Fitting a nanobody to a cyclophilin-like domain

A tryptophan on a beta strand marks this site, alongside a tyrosine, another tryptophan and loops bearing prolines and charged residues. The target is a cyclophilin TM1367-like domain-containing protein from Chloroflexota, possibly just one domain of it, and the binder is a nanobody. All structures here are predictions, and their computed interface quality stands in for measured binding.

Target sequence: MGETKVRFTIDQVTLEGDMNSTELAQHVLKLLPINSNIQTWGDELYFPITSCGETTDISVETVNKGDIAYWPPGNSVCLFWGPTPISEEGEIRPASPVTVIGKVEGDATMLSNVKNGKSITVDLIRDY

Starting nanobody: QVQLQESGGGLVQAGGSLRLSCAASGSTSRIKLMGWYRQAPGKEREFVAAISRGGGAIYADSVKGRFTISRDNAKNTVYLQMNSLKPEDTAVYYCAVRLRGSGGKLYWGQGTQVTVSS

Residues are numbered sequentially along each chain, without an antibody numbering scheme. That tryptophan is the target's W41. Every step substitutes nanobody residues in the best design so far and is judged against that design.

Problem: S52 in CDR2 only grazes the target's P85. What does S52->W do?

Solution: The variant scores far below the start and is dropped. No reliable pose emerges, which suggests there is too little room for an indole ring.

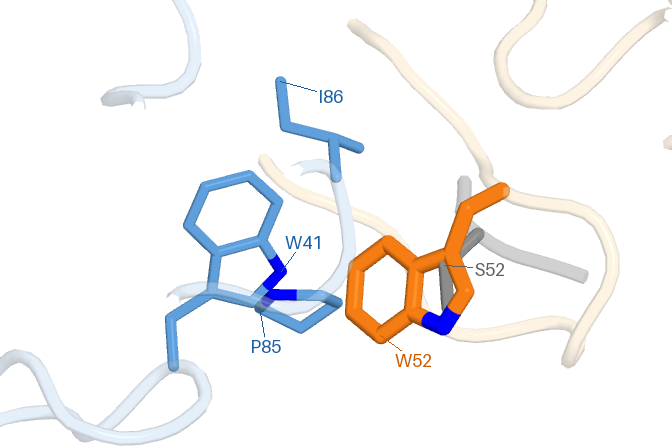
S52->W near target W41, P85 and I86, with the old side chain gray, the new one orange and target residues blue. Only one of the repeated predictions is pictured each time, with dashes for its possible hydrogen bonds; the description keeps to bonds found in a majority of the models.

Problem: I58 in CDR2 rests on the target's W41, Y46, W71 and A95. How does I58->L fare?

Solution: Computed binding goes up sharply, and L58 is kept. It packs on W41 and Y46, while the nanobody's L33 gains contact with W41 and its R98 hydrogen-bonds to the backbone of A95. Leucine branches farther from the backbone than isoleucine, which may let the surfaces settle together better.

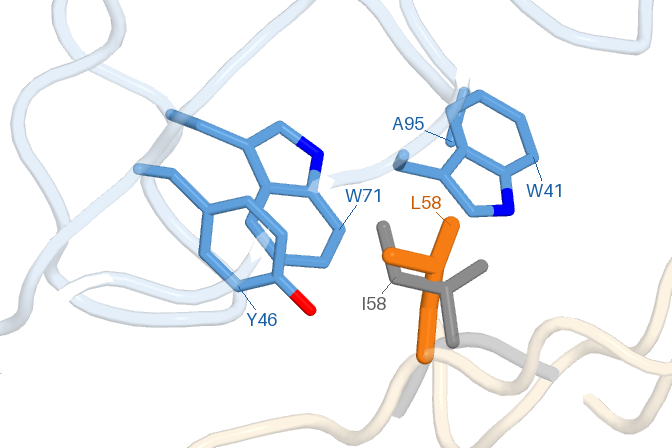
I58->L beside target W41, Y46, W71 and A95.

Problem: Y59 in CDR2 brushes target W71 and G74, and G104 in CDR3 brushes R93. What follows from Y59->R + G104->L?

Solution: The pair is predicted to impair binding severely and is discarded. L104 meets target E61 and R93, but R59 finds no stable partner. In the nanobody's framework, A60 leaves P73 and K64 loses its hydrogen bond to Q39. Either substitution could be responsible.

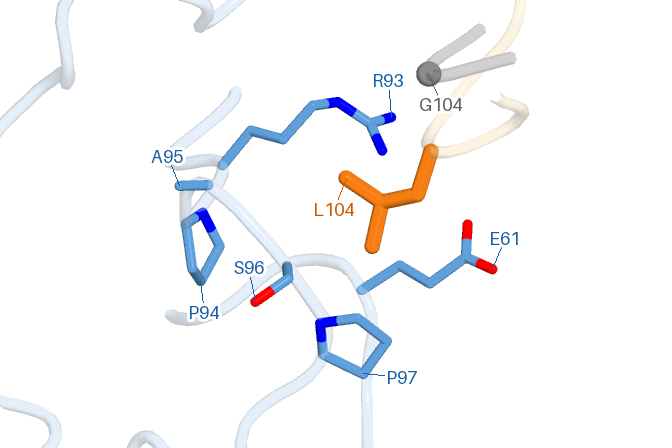
G104->L near target E61, R93 and P97.

Problem: L99 and R100 in CDR3 both skim the target's E88. What about L99->M + R100->I?

Solution: This scores below the best design so far, so neither stays. Both new residues still only skim E88, leaving the contacts uninformative. Removing a positive charge near a glutamate may contribute.

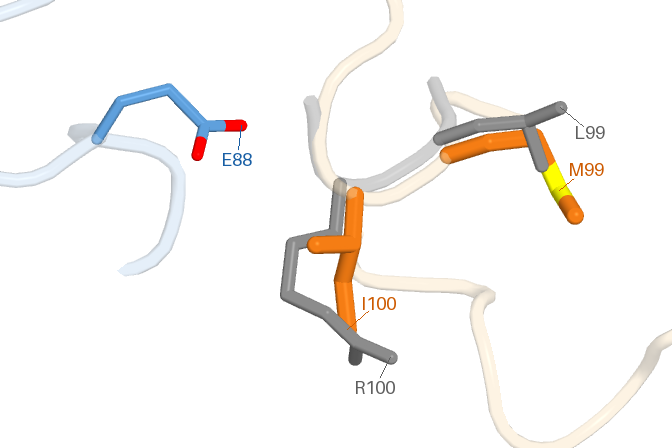
L99->M + R100->I near target E88.

Problem: L33 in CDR1 lies against target W41 and I86. How does L33->Y compare?

Solution: Computed binding goes down steeply, and leucine remains. Y33 keeps I86 but loses W41, perhaps because a rigid ring cannot fit where leucine does.

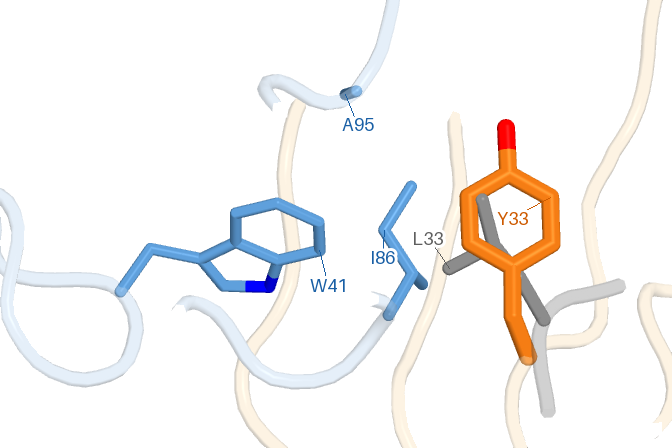
L33->Y beside target W41, I86 and A95.

Problem: S52 now packs on target P85. R98 in CDR3 touches I86 and bonds to the A95 backbone, close to the target's R93. What does S52->A + R98->I bring?

Solution: It scores above the best design so far, and both substitutions carry forward. A52 keeps P85, while I98 hardly reaches I86. The nanobody's G56 and G103 gain backbone hydrogen bonds to W41 and R93, respectively. Relief of repulsion between the arginines is plausible, though this step cannot apportion credit.

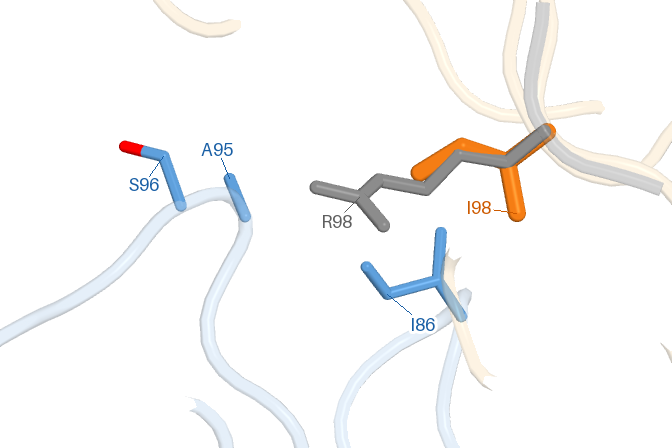
R98->I near target I86, A95 and S96.

Problem: G56 in CDR2 hydrogen-bonds through its backbone to target W41. What happens with G56->V?

Solution: It is predicted to impair binding heavily and is rejected. Valine packs on W41, but the hydrogen bond disappears. The loop may need a backbone shape that comes easily only to glycine.

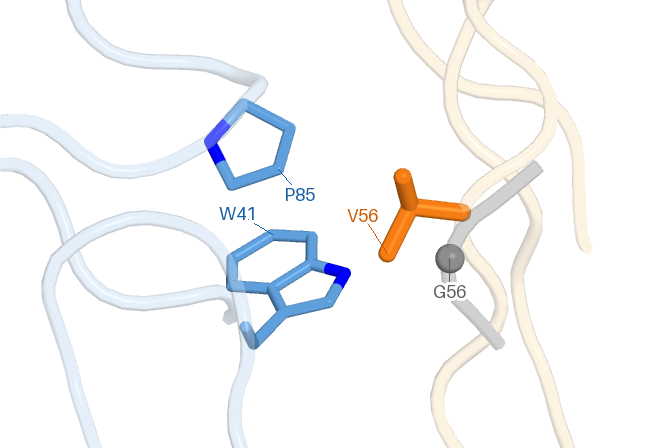
G56->V beside target W41 and P85.

Problem: I98 makes only glancing contact with target I86. What does I98->R do with A52 in place?

Solution: Computed binding goes down, so I98 stays. Arginine regains I86 but again approaches the positive R93, and the nanobody loses the contact of L33 with W41 and the bond from G103 to R93. This isolates a benefit of isoleucine over arginine, probably involving charge.

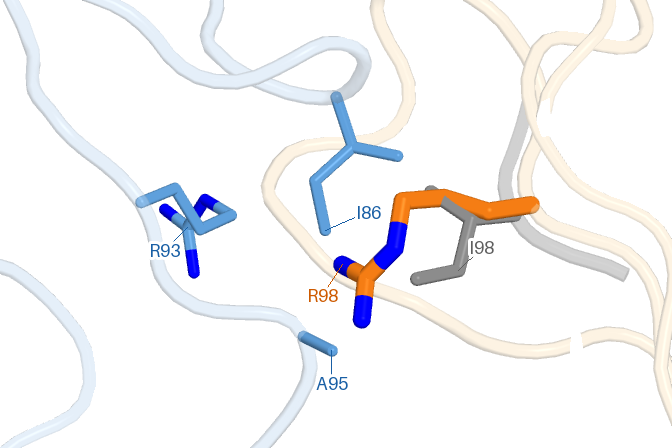
I98->R near target I86, R93 and A95.

Problem: I98 grazes target I86, and the backbone of G103 in CDR3 bonds to R93. Where does I98->F + G103->N lead?

Solution: The variant scores far below the best design so far and is set aside. F98 packs on I86 and R93, while N103 loses the bond and only brushes E88, E91 and R93. Ring bulk or the loss of glycine could be the cause.

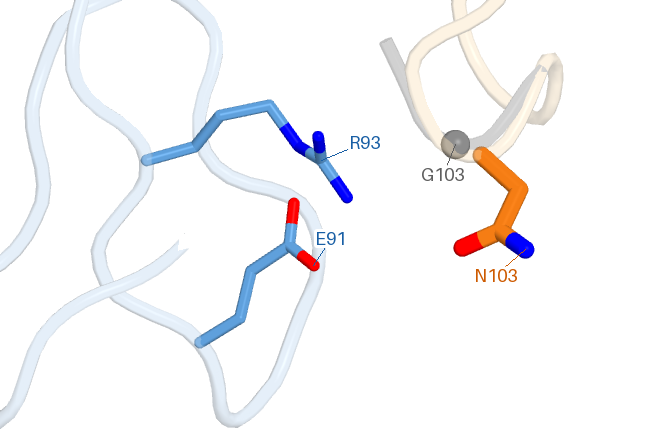
G103->N near target E91 and R93.

Problem: G56 still has its backbone bond to target W41. How does G56->H do?

Solution: Computed binding goes down, and glycine is retained. Like valine, histidine trades the bond for packing on W41, again suggesting that the backbone matters more here than added surface.

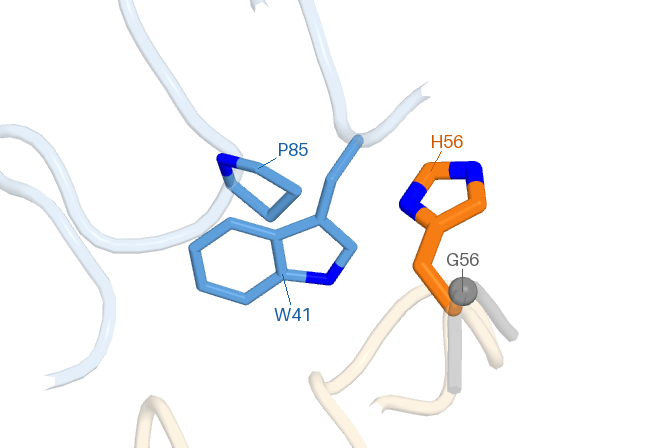
G56->H beside target W41 and P85.

Problem: K32 in CDR1 packs on target I86 and hydrogen-bonds to the S87 backbone. What is the effect of K32->L?

Solution: It is predicted to improve binding and is adopted. L32 only grazes I86 and R93, but the pose shifts. The nanobody's Y59 gains backbone hydrogen bonds to Q39 and Y46, its L33 swaps I86 for A95, and its D61 releases P73 and G74. The gain likely comes from this reseating, possibly helped by less positive charge near R93.

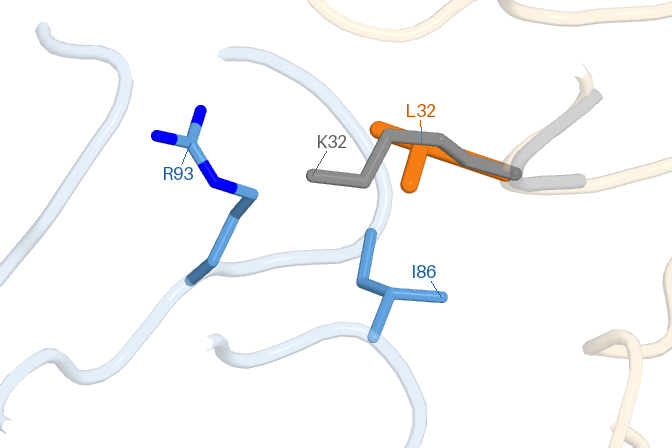
K32->L near target I86 and R93, with the old binder laid onto the new pose.

Problem: G103 now lightly touches target E61 and P97. What comes of G103->R?

Solution: This scores below the best design so far and is dropped. R103 makes a backbone hydrogen bond to R93, so the contacts do not explain the decline. Added charge or lost flexibility might.

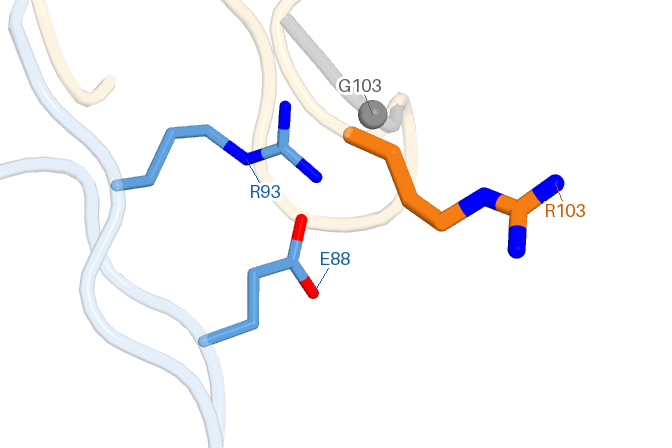
G103->R near target E88 and R93, with the old binder laid onto the new pose.

Problem: G56 bonds to target W41, and L58 now covers W41, Y46, W71 and A95. What does G56->L + L58->A do?

Solution: Computed binding goes far down, and both are rejected. L56 packs on W41 and P85 without the bond, and A58 scarcely reaches W41 and Y46. The pose shifts, costing the nanobody's Y59 its bond to Q39. Lost hydrophobic cover and lost glycine may both matter.

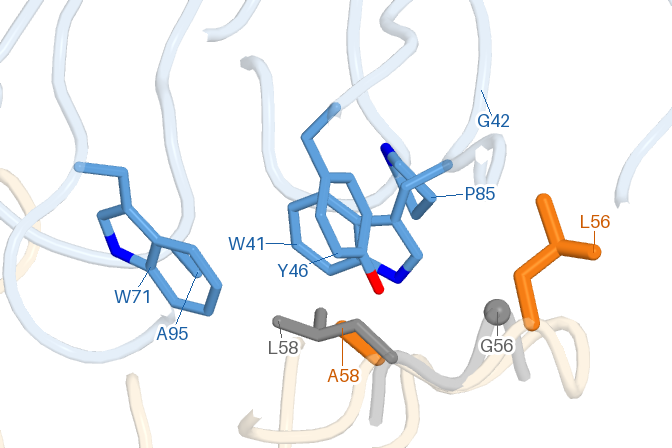
G56->L + L58->A beside target W41, Y46, W71 and P85.

Problem: G56 bonds through its backbone to target W41, as Y59 does to Q39 and Y46. How does G56->S + Y59->L fare?

Solution: The pair is predicted to impair binding and is not kept. Those bonds all survive, and S56 packs on P85 while the nanobody's A52 loses it. Serine may crowd A52, but the loss of tyrosine could also count.

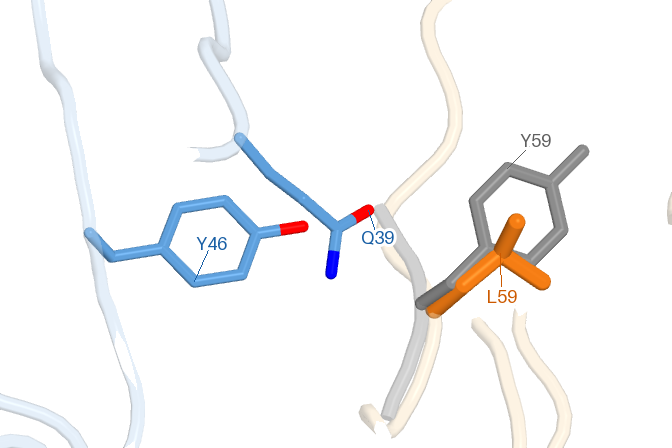
Y59->L beside target Q39 and Y46.

Problem: A52 sits against the target's P85. What happens with A52->I?

Solution: It scores far below the best design so far, and alanine stays. The nanobody takes a different pose, with I52 on W41, Y46 and W71. As with tryptophan, the side chain is probably too large for its original place.

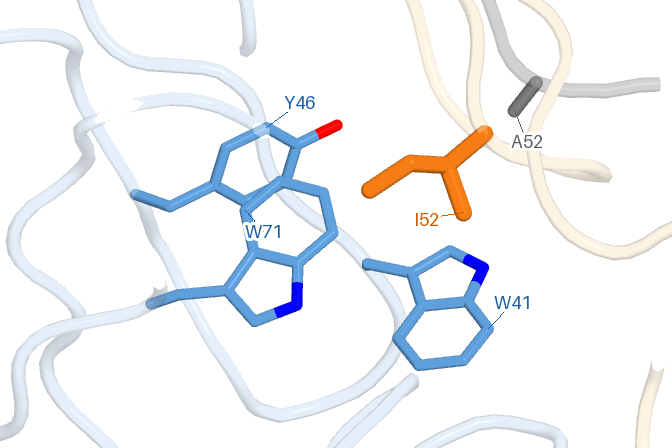
A52->I near target W41, Y46 and W71, with the old binder laid onto the new pose.

The best design overall carries K32->L + S52->A + I58->L + R98->I. It scores far above the start, with a confidently predicted interface.

Final nanobody: QVQLQESGGGLVQAGGSLRLSCAASGSTSRILLMGWYRQAPGKEREFVAAIARGGGALYADSVKGRFTISRDNAKNTVYLQMNSLKPEDTAVYYCAVILRGSGGKLYWGQGTQVTVSS

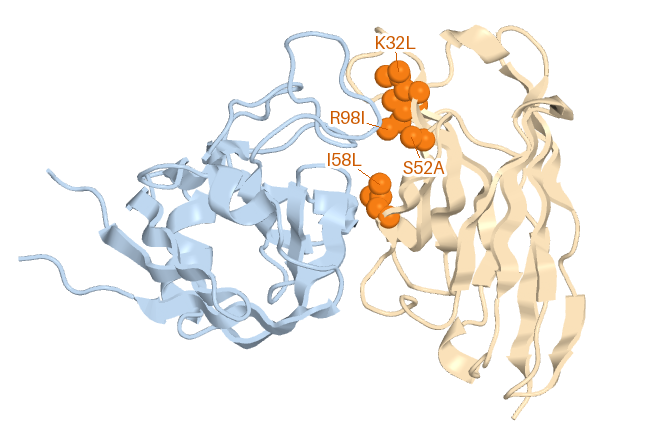
The whole final complex, with the target pale blue, the binder pale orange and the side chains that differ from the start as orange spheres.

For this target, the predictions favor hydrophobic cover of its aromatic patch: nanobody L58 on W41, Y46, W71 and A95, L33 on W41 and A95, and framework F47 on W71 and P73. CDR2 does best with a small residue at 52 against P85, glycine at 56 bonding to W41, and the Y59 backbone bonding to Q39 and Y46. At the edges, nanobody R100 forms a salt bridge with E88, while its D61 and K64 rest on P48 and Q39.

The predictions also favor uncharged, aliphatic residues at nanobody positions 32 and 98, near the target's R93. They argue against bulk at 52, tyrosine at 33, arginine at 98 or 103, and replacing the glycine at 56.